The target is a peptidase M15 family protein from Cytophagales, possibly just one domain of the full protein.

Target sequence: MKLTDNFFVSEVTCKCGCVLPDDIKANLKKVAKNLEVIRAEIGNKVLNINSGYRCLKHNTKVGGAKASKHMQGIATDIRCKTITPIELAKIIERLMDAGKISKGGIGVYKTFVHYDIRGYKVKF

The starting design is a 68-residue minibinder with three helices.

Starting sequence: PPPPSPREAERIENMVDNAEWLVRENRRLPRRSADARWNRRDIRTILATLRARSRAGARRGIRRVLAA

Backbone model:
């Protein structure tokens, strides 16, 4: 089942297999719409999602904070085979600064980038 | 080891979750597939990053990834 043209519900659901609440699914669709803009900016390269929604049980198992943006369904951890995380984060920041994607958090890791739509820009 | 700052704790959490997810995903993938090899490389990178951090949450995270 598609959330958007290039992103499926299965890519963003909790890995524990729990039911996806309707409000979380609506949030994930908003995130996926932003990921579509990012995907287009990188030349329609495949944007792999390592993590999307984390339910309370799963988030607790991984030691996550109760206020995790992944628990709200507004965050994804993404990577691309042909673009380094540093370059991907620069693209995301540029799009955010230009108002082309929703303001949120950008976290740069050696193998992936965290992007969320919390409503204000923060880099970490 | 010293406890991490809140920002550092969040980063450790995200690294652990990503690595654990990749381990679980590889169980569903053909062992020799390009995607499985990519996932193993990233798992190794994350584990090395966690090992370089001298923080209590990092050690627990490594154990969890290895047990996943």
């Amino acid at each position: 089942m598609k959330l958007t043209d290039n992103f499926f519900v299965s890519e963003v659901t909790c890995k524990c297999g729990c039911v996806l609440p309707d409000d979380i699914k609506a949030n994930l669709k908003k995130v996926a719409k932003n990921l579509e803009v990012i995907r287009a900016e990188i030349g329609n390269k495949v944007l792999n999602i390592n993590s999307g929604y984390r339910c309370l049980k799963h988030n607790t198992k991984v030691g996550g904070a109760k206020a995790s943006k992944h628990m709200q369904g507004i965050a994804t951890d993404i990577r691309c085979k042909t673009i380094t995380p540093i370059e991907l984060a620069k693209i995301i920041e540029r799009l955010m600064d230009a108002g082309k994607i929703s303001k949120g958090g950008i976290g740069v890791y050696k193998t992936f980038v965290h992007y969320d739509i919390r409503g204000y820009k923060v880099k970490f | 080891p010293p406890p991490p700052s809140p920002r550092e704790a969040e980063r450790i959490e995200n690294m652990v979750d990503n690595a654990e997810w990749l381990v679980r995903e590889n169980r569903r993938l053909p062992r020799r597939s390009a995607d499985a090899r990519w996932n193993r490389r990233d798992i190794r990178t994350i584990l090395a990053t966690l090992r370089a951090r001298s923080r209590a949450g990092a050690r627990r995270g490594i154990r969890r990834v290895l047990a996943a």

The site on the target spans strand residues such as Asn50, Asp77 and Arg79, helix residues His58 and Val62, and loops bearing Arg54 and the stretch from Tyr109 to Phe112. All structures and changes in binding described here are computed, with none measured in the lab. Substitutions always refer to the binder, and each trial modifies the current lead, initially the starting design.

## Trial 1: L22V+D42Y+A56R

Binder Asp42 forms a salt bridge with target Arg79 and rests against Thr111. Binder Leu22 grazes target Asn50 and Arg79, while Ala56 has no stable contact.

This variant is predicted to bind far more weakly than the current lead. It has no reliable pose. Tyrosine cannot replace the charge pairing with Arg79, a plausible cause, though simultaneous substitutions leave the blame uncertain.

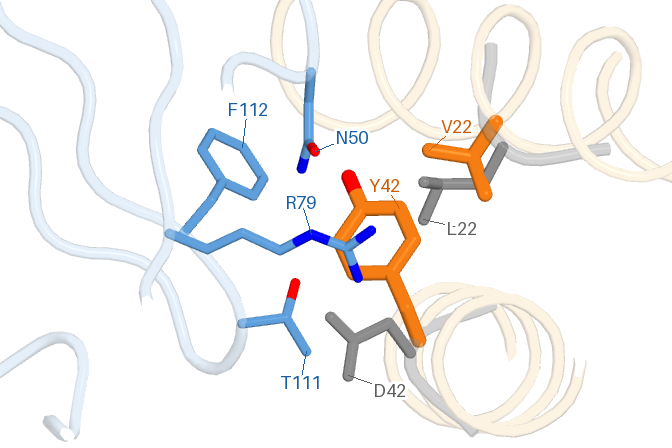
D42Y and L22V overlaid on the earlier pose near target Asn50, Arg79 and Thr111, with old side chains gray, new ones orange and target residues blue. Each close-up shows one of several predicted models, with close polar atoms joined by dashes; some don't hold up in repeat predictions, and the text doesn't count them.

## Trial 2: N14T+W21M+T45I

Binder Asn14 hydrogen-bonds to target Arg54 and Tyr109 and touches Phe112. Binder Trp21 lies against target Lys15 and Asn50, and Thr45 against Lys110 and Thr111.

Should the binder carry these substitutions, its predicted affinity falls sharply. No dependable complex emerges. This particular lead may rely on Asn14's hydrogen bonds or Trp21's broad ring.

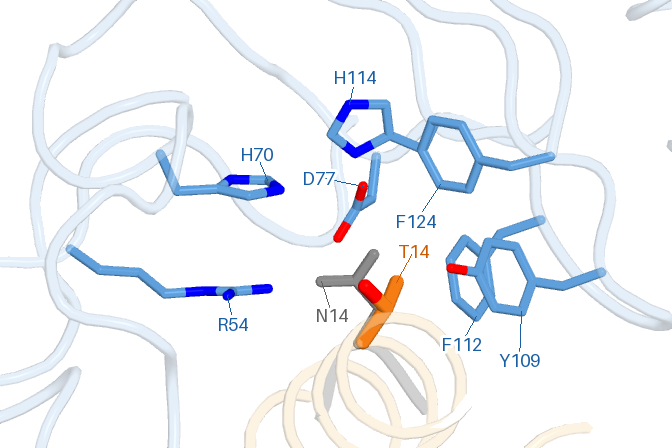
N14T overlaid on the earlier pose near target Arg54, Tyr109 and Phe112.

## Trial 3: N18H+W21M+N39Y

Binder Asn18 hydrogen-bonds to target Asn50 and Asp77, and binder Asn39 to Arg79. Trp21 rests on target Lys15 and Asn50.

For predicted binding, the combination is highly detrimental. The binder's placement becomes uncertain, perhaps because rings fit poorly where compact amides made hydrogen bonds.

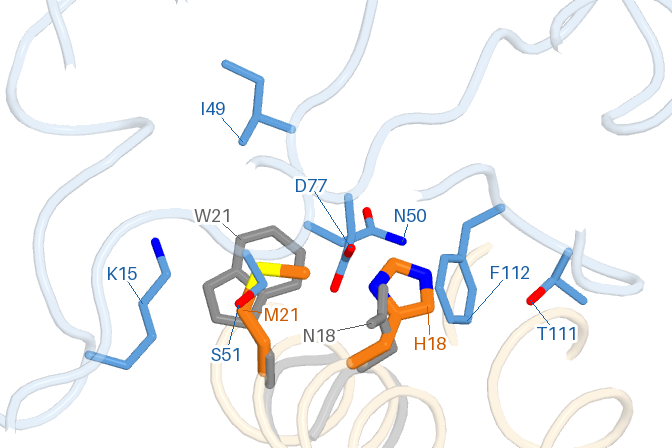
N18H and W21M overlaid on the earlier pose near target Lys15, Asn50 and Asp77.

## Trial 4: M15F+D35E+R64Q

Binder Met15 leans on target Tyr109, and Asp35 pairs with target Lys81. Binder Arg64 touches target Val62 and hydrogen-bonds to the backbone of Lys61, despite their like charges.

Compared with the current lead, this set is predicted to reduce affinity greatly. The changes are chemically modest, and without a credible pose the contacts offer no explanation.

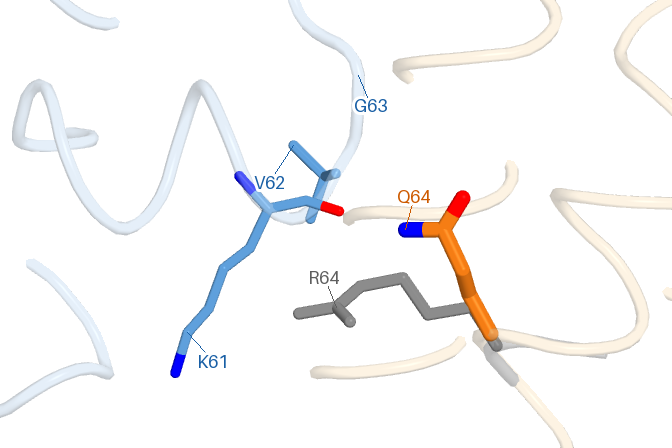
R64Q overlaid on the earlier pose near target Lys61, Val62 and Gly63.

## Trial 5: R7N+I46G+R64V

Binder Arg7 lies against target Phe124, Ile46 brushes target Thr111, and Arg64 reaches target Lys61 and Val62.

The modeling suggests that these substitutions loosen binding considerably. No pose is trustworthy. Both arginine replacements have less reach, and glycine, with its flexible backbone, may destabilize helix 2.

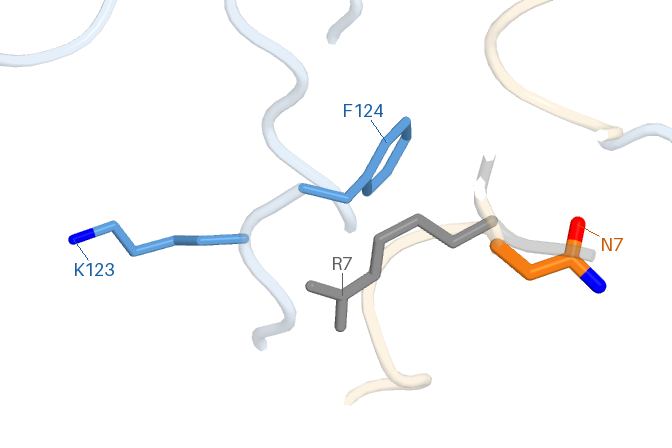
R7N overlaid on the earlier pose near target Lys123 and Phe124.

## Trial 6: R11E+N39R+T45S

Binder Arg11 hydrogen-bonds to the backbone of target Val108 and Phe124 and lies on Tyr109. Binder Asn39 bonds to target Arg79, while Thr45 touches Lys110 and Thr111.

Against the current lead, the variant is expected to bind much more weakly. It lacks a settled pose. Glutamate cannot donate hydrogen bonds to backbone carbonyls as arginine does, and Arg39 might repel target Arg79.

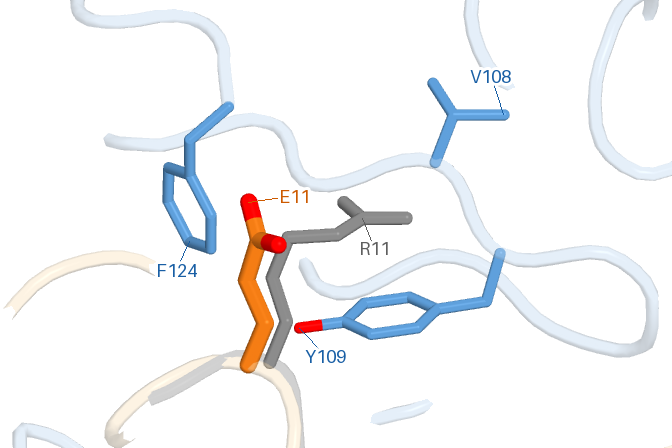
R11E overlaid on the earlier pose near target Val108, Tyr109 and Phe124.

## Trial 7: D17W+D35R+T49D

Binder Asp17 hydrogen-bonds to target Ser51 and His58 and pairs with Arg54, but sits near the acidic Asp77. Binder Asp35 pairs with target Lys81, and Thr49 skims Lys110.

With these substitutions, predicted affinity rises, and the variant becomes the current lead. Trp17 packs against target Arg54, His70 and Met71, and binder Asp49 meets target Lys110. Binder Glu10 gains a salt bridge to target Arg118, while Asn14 loses its bond to Arg54. Burying a large ring and removing an acid near Asp77 may outweigh the lost polar contacts. Arg35 sits near the like-charged target Arg79, so it may simply be a passenger.

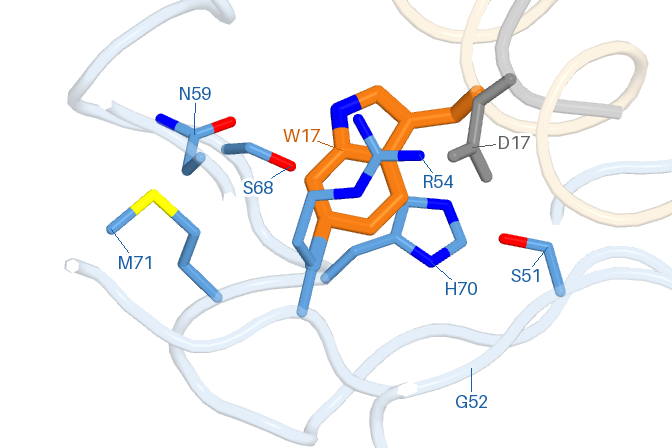
D17W among target Ser51, Arg54, His70 and Met71.

## Trial 8: E10F+N14A+R64I

Binder Glu10 pairs with target Arg118 and touches Phe124, near the acidic Asp116. Binder Asn14 bonds to target Tyr109, and Arg64 to the backbone of Val62.

As far as computed binding goes, the set is very harmful. No clear pose results. None of the new side chains can form hydrogen bonds or salt bridges, which may account for the loss.

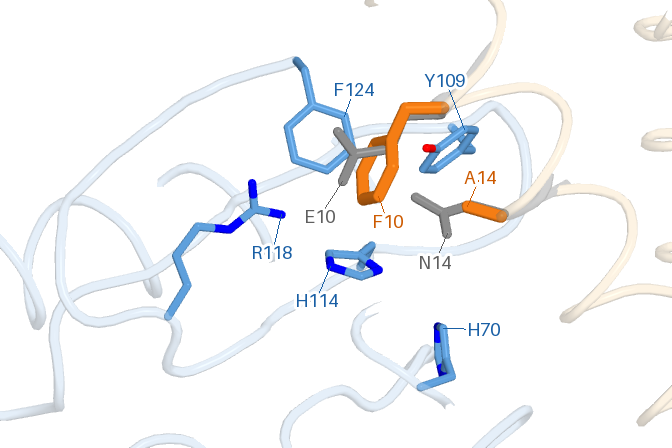
E10F and N14A overlaid on the earlier pose near target Tyr109, Arg118 and Phe124.

## Trial 9: E10D+R28Y+R35Q

Binder Glu10 pairs with target Arg118. Binder Arg28 and Arg35 sit near like charges, target Lys15 and Arg79 respectively.

Relative to the current lead, these changes are predicted to cut affinity steeply. The complex is not reliably placed. Aspartate may be too short to reach Arg118, and any relief from repulsion evidently fails to compensate.

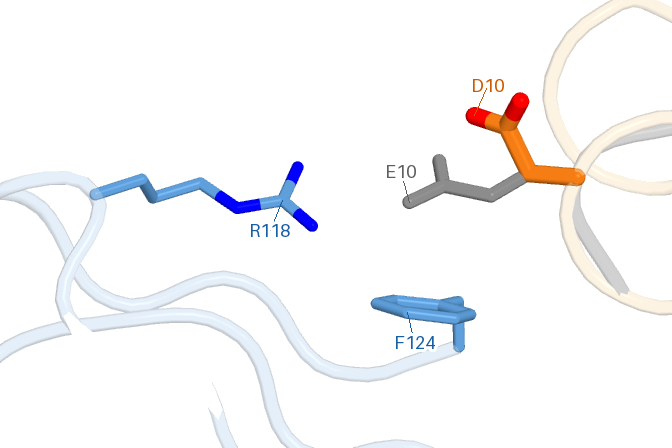
E10D overlaid on the earlier pose near target Arg118 and Phe124.

## Trial 10: R7Q+N14R+L22V

Binder Arg7 touches target Phe124, Asn14 bonds to target Tyr109, and Leu22 rests on target Asn50.

The modeled complex suggests much looser binding. Arg14 hydrogen-bonds to target Tyr109 and His114 and packs among the aromatic rings, but approaches the positive Arg118, whose salt bridge to binder Glu10 disappears. Val22 still touches Asn50, while Gln7 loses contact. The long arginine may gain its contacts at its neighbors' expense.

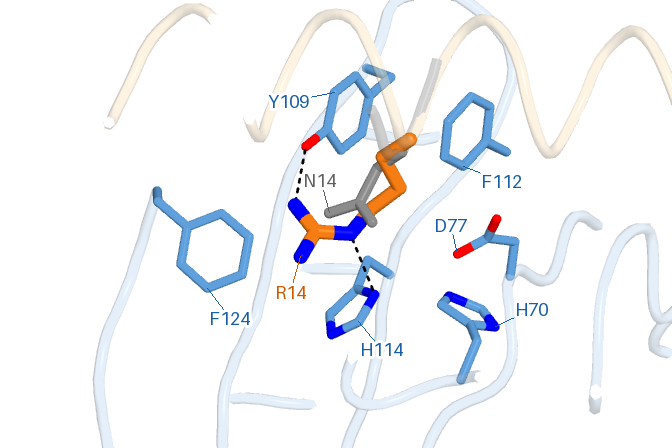
N14R among target Tyr109, Phe112, His114 and Phe124.

## Trial 11: E13L+R24V+T45F

Binder Glu13 touches target Gly64 and Ala65, hydrogen-bonding to the latter's backbone. Binder Arg24 lies on target Lys15, and Thr45 on Lys110 and Thr111.

This variant is predicted to bind more weakly than the current lead. The pose shifts: Leu13 meets target Val62 and Gly63, Val24 loses contact, and Phe45 keeps only Thr111. Leucine cannot supply the hydrogen bond, which may contribute.

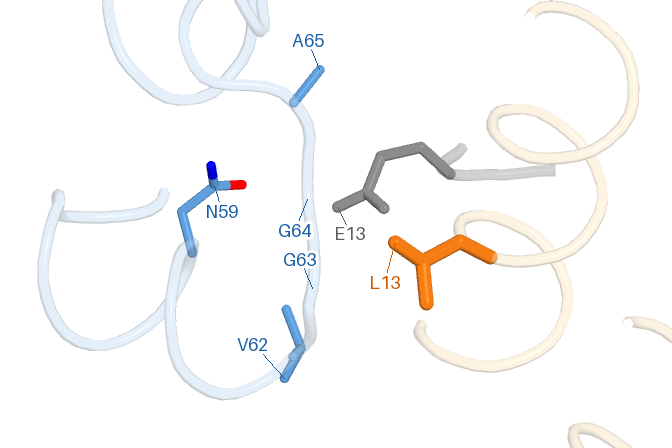
E13L near target Val62, Gly63, Gly64 and Ala65.

## Trial 12: E13D+N39F+D42E

Binder Glu13 bonds to the backbone of target Ala65, while Asn39 and Asp42 both engage target Arg79.

Should the binder take these changes, its expected affinity drops a long way. No convincing pose remains. Both acids keep their charge, so altered reach or the loss of Asn39's hydrogen bond may be responsible.

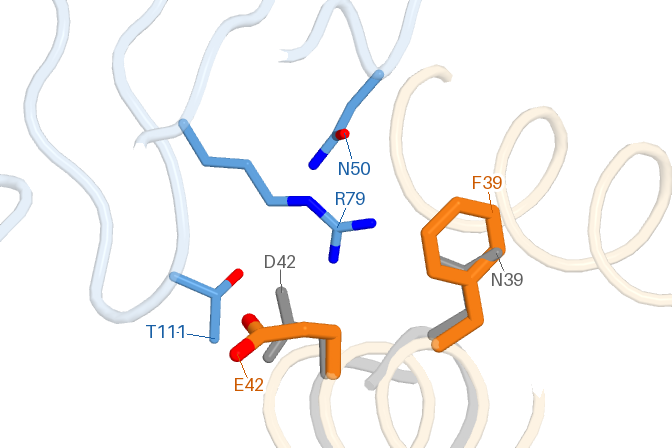
D42E and N39F overlaid on the earlier pose near target Asn50, Arg79 and Thr111.

## Trial 13: N14Q+W17F+N39H

Binder Asn14 bonds to target Tyr109, Trp17 packs against target Arg54, His70 and Met71, and Asn39 bonds to target Arg79.

For predicted binding, this combination is strongly unfavorable. The pose is uncertain. Phenylalanine may cover too little of tryptophan's patch, while glutamine and histidine would put their polar atoms in different places from asparagine.

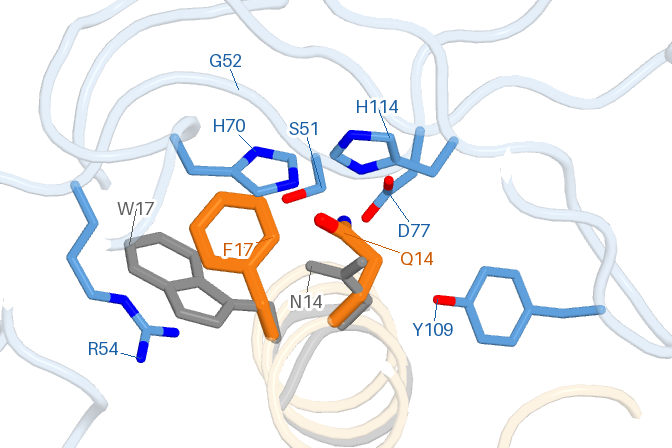
W17F and N14Q overlaid on the earlier pose near target Arg54, His70 and Tyr109.

## Trial 14: R11P+M15S+E20L

Binder Arg11 bonds to the backbone of target Val108 and Phe124, Met15 rests on target Tyr109, and Glu20 pairs with target Arg54.

Compared with the current lead, the set is predicted to lower affinity drastically. The binder docks differently, with Pro11 against target Ile101 and Ser102, Ser15 grazing Gly119, and Leu20 free. The original contacts of all three are gone, and proline probably distorts helix 1.

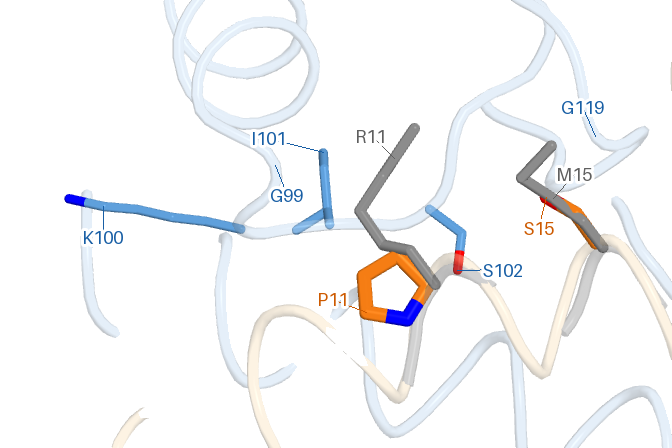
R11P and M15S near target Ile101, Ser102 and Gly119, with the old binder overlaid on the new pose.

## Trial 15: E20K+I46V+D49E

Binder Glu20 pairs with target Arg54, Ile46 packs against target Phe112, and Asp49 touches target Lys110.

The modeled complex points to looser binding. Glu49 keeps Lys110, but Lys20 makes no lasting contact and Val46 only brushes target Thr111. Reversing a charge near Arg54 and shortening a hydrophobic side chain are both plausible costs.

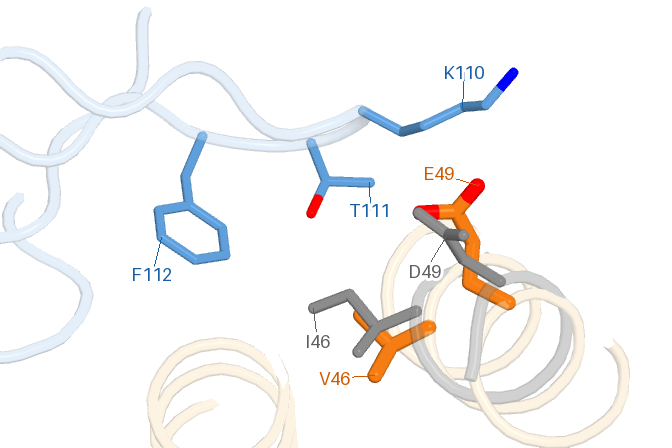
D49E and I46V near target Lys110, Thr111 and Phe112.

## Trial 16: N14T+W21M+T45I

Binder Asn14 bonds to target Tyr109. Binder Trp21 now spreads across target Val12, Lys15 and Asn50 through Gly52, bonding to the Asn50 backbone, while Thr45 touches Lys110 and Thr111.

The variant is predicted to bind far more tightly and becomes the current lead. Thr14 packs against target Tyr109 and Phe112, Met21 keeps only Lys15, and Ile45 retains its predecessor's partners. Binder Trp17 gains target His58 and Val62, and Glu13 pairs with Arg54, although Glu10 loses Arg118.

These same substitutions fare badly in trial 2, so their effect depends on the changes from trial 7. Perhaps smaller neighbors let Trp17 settle, a benefit unavailable with Asp17. No single substitution can be credited.

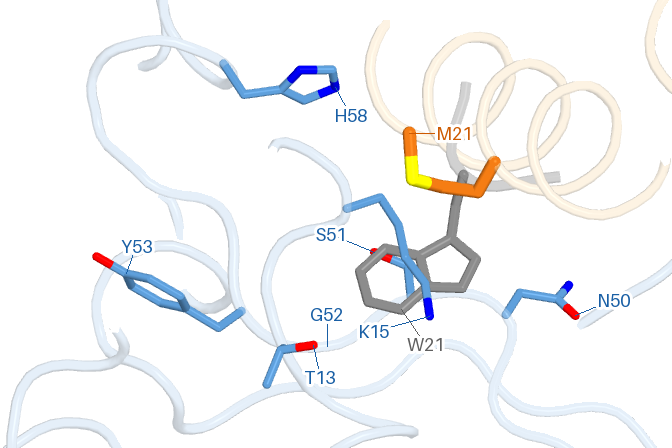
W21M near target Lys15, Asn50, Ser51 and Gly52.

## Trial 17: M15L+V16T+L66R

Binder Met15 lies on target Tyr109, while Val16 and Leu66 make no consistent contact.

With this set, the binder's predicted affinity falls. Leu15 touches target Tyr109 and Phe112, and Thr16 and Arg66 stay clear of the target. Binder Arg11 loses its bond to the backbone of target Val108, possibly because branched leucine disturbs the packing nearby.

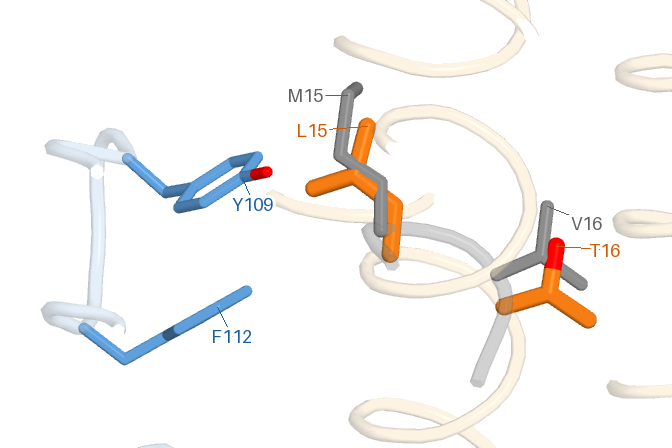
M15L and V16T, with target Tyr109 and Phe112.

## Trial 18: R11E+W38R+I46V

Binder Arg11 bonds to the backbone of target Val108, Trp38 covers target Asn48, Arg79, Cys80 and Lys81, and Ile46 skims Thr111 and Phe112.

In terms of computed binding, these changes are severely detrimental. No reliable pose is found. Glu11 again removes a hydrogen-bond donor, and Arg38 would trade a broad ring for positive charge beside two basic target residues.

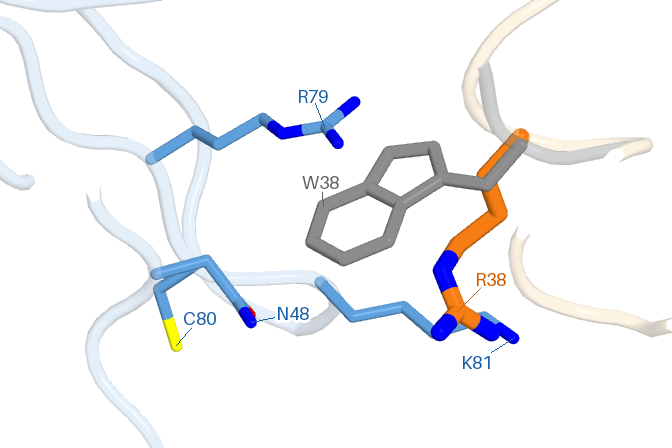
W38R overlaid on the earlier pose near target Asn48, Arg79, Cys80 and Lys81.

## Trial 19: R7L+E13G+D42F

Binder Arg7 now has no regular partner, while Glu13 pairs with target Arg54 and Asp42 with target Arg79.

Against the current lead, this set is predicted to reduce affinity substantially. The binder has no well-defined placement, probably because both salt bridges are removed and glycine may loosen helix 1.

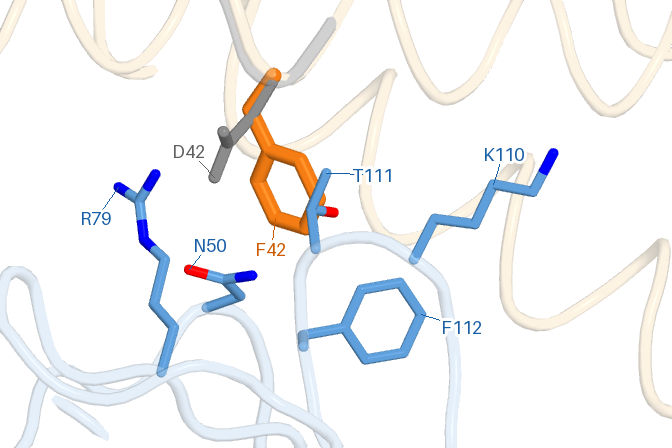
D42F overlaid on the earlier pose near target Arg79, Thr111 and Phe112.

## The final design

The best design comes from trial 16 and carries N14T+D17W+W21M+D35R+T45I+T49D. Its modeled interface is confident, and it is predicted to bind far more tightly than the starting design.

Final sequence: PPPPSPREAERIETMVWNAEMLVRENRRLPRRSARARWNRRDIRIILADLRARSRAGARRGIRRVLAA

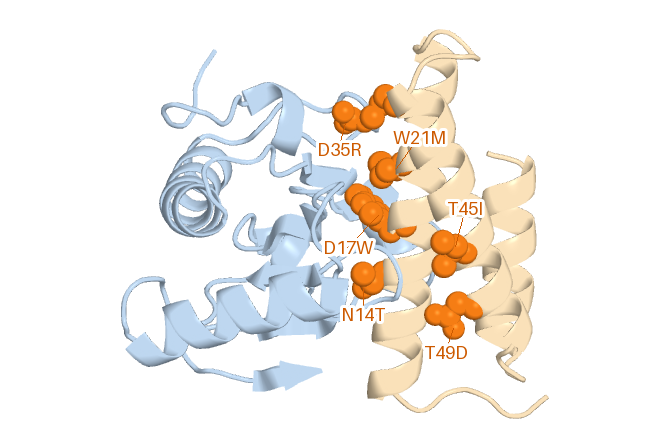
The whole final complex, with the target pale blue, the binder pale orange and side chains that differ from the start as orange spheres.

## What this target wants

Because every trial combines substitutions, preferences at single positions remain inferences. On binder helix 1, the predictions favor tryptophan at 17 against target Ser51, Arg54, His58 and Val62, accompanied by compact Thr14 and flexible Met21. Thr14 and Met15 cover target Tyr109. Around this packing, they favor a long hydrogen-bond donor at 11 for the Val108 backbone, glutamate at 13 for Arg54, and a small amide at 18 for Asn50 and Asp77.

On helix 2, they favor Trp38 over the target's Arg79 to Lys81 stretch, with Asn39 and Asp42 holding Arg79. Binder Ile45 lies against target Lys110 and Thr111, and Asp49 against Lys110. Helix 3 contributes little beyond Arg64 on target Val62.

The predictions disfavor bulkier replacements at binder positions 39 and 42, acid at 11, positive charge at 38, and proline or glycine within the contacting helices. They also caution against judging substitutions apart from their surroundings, since the set at 14, 21 and 45 helps only in the design that already carries Trp17, Arg35 and Asp49.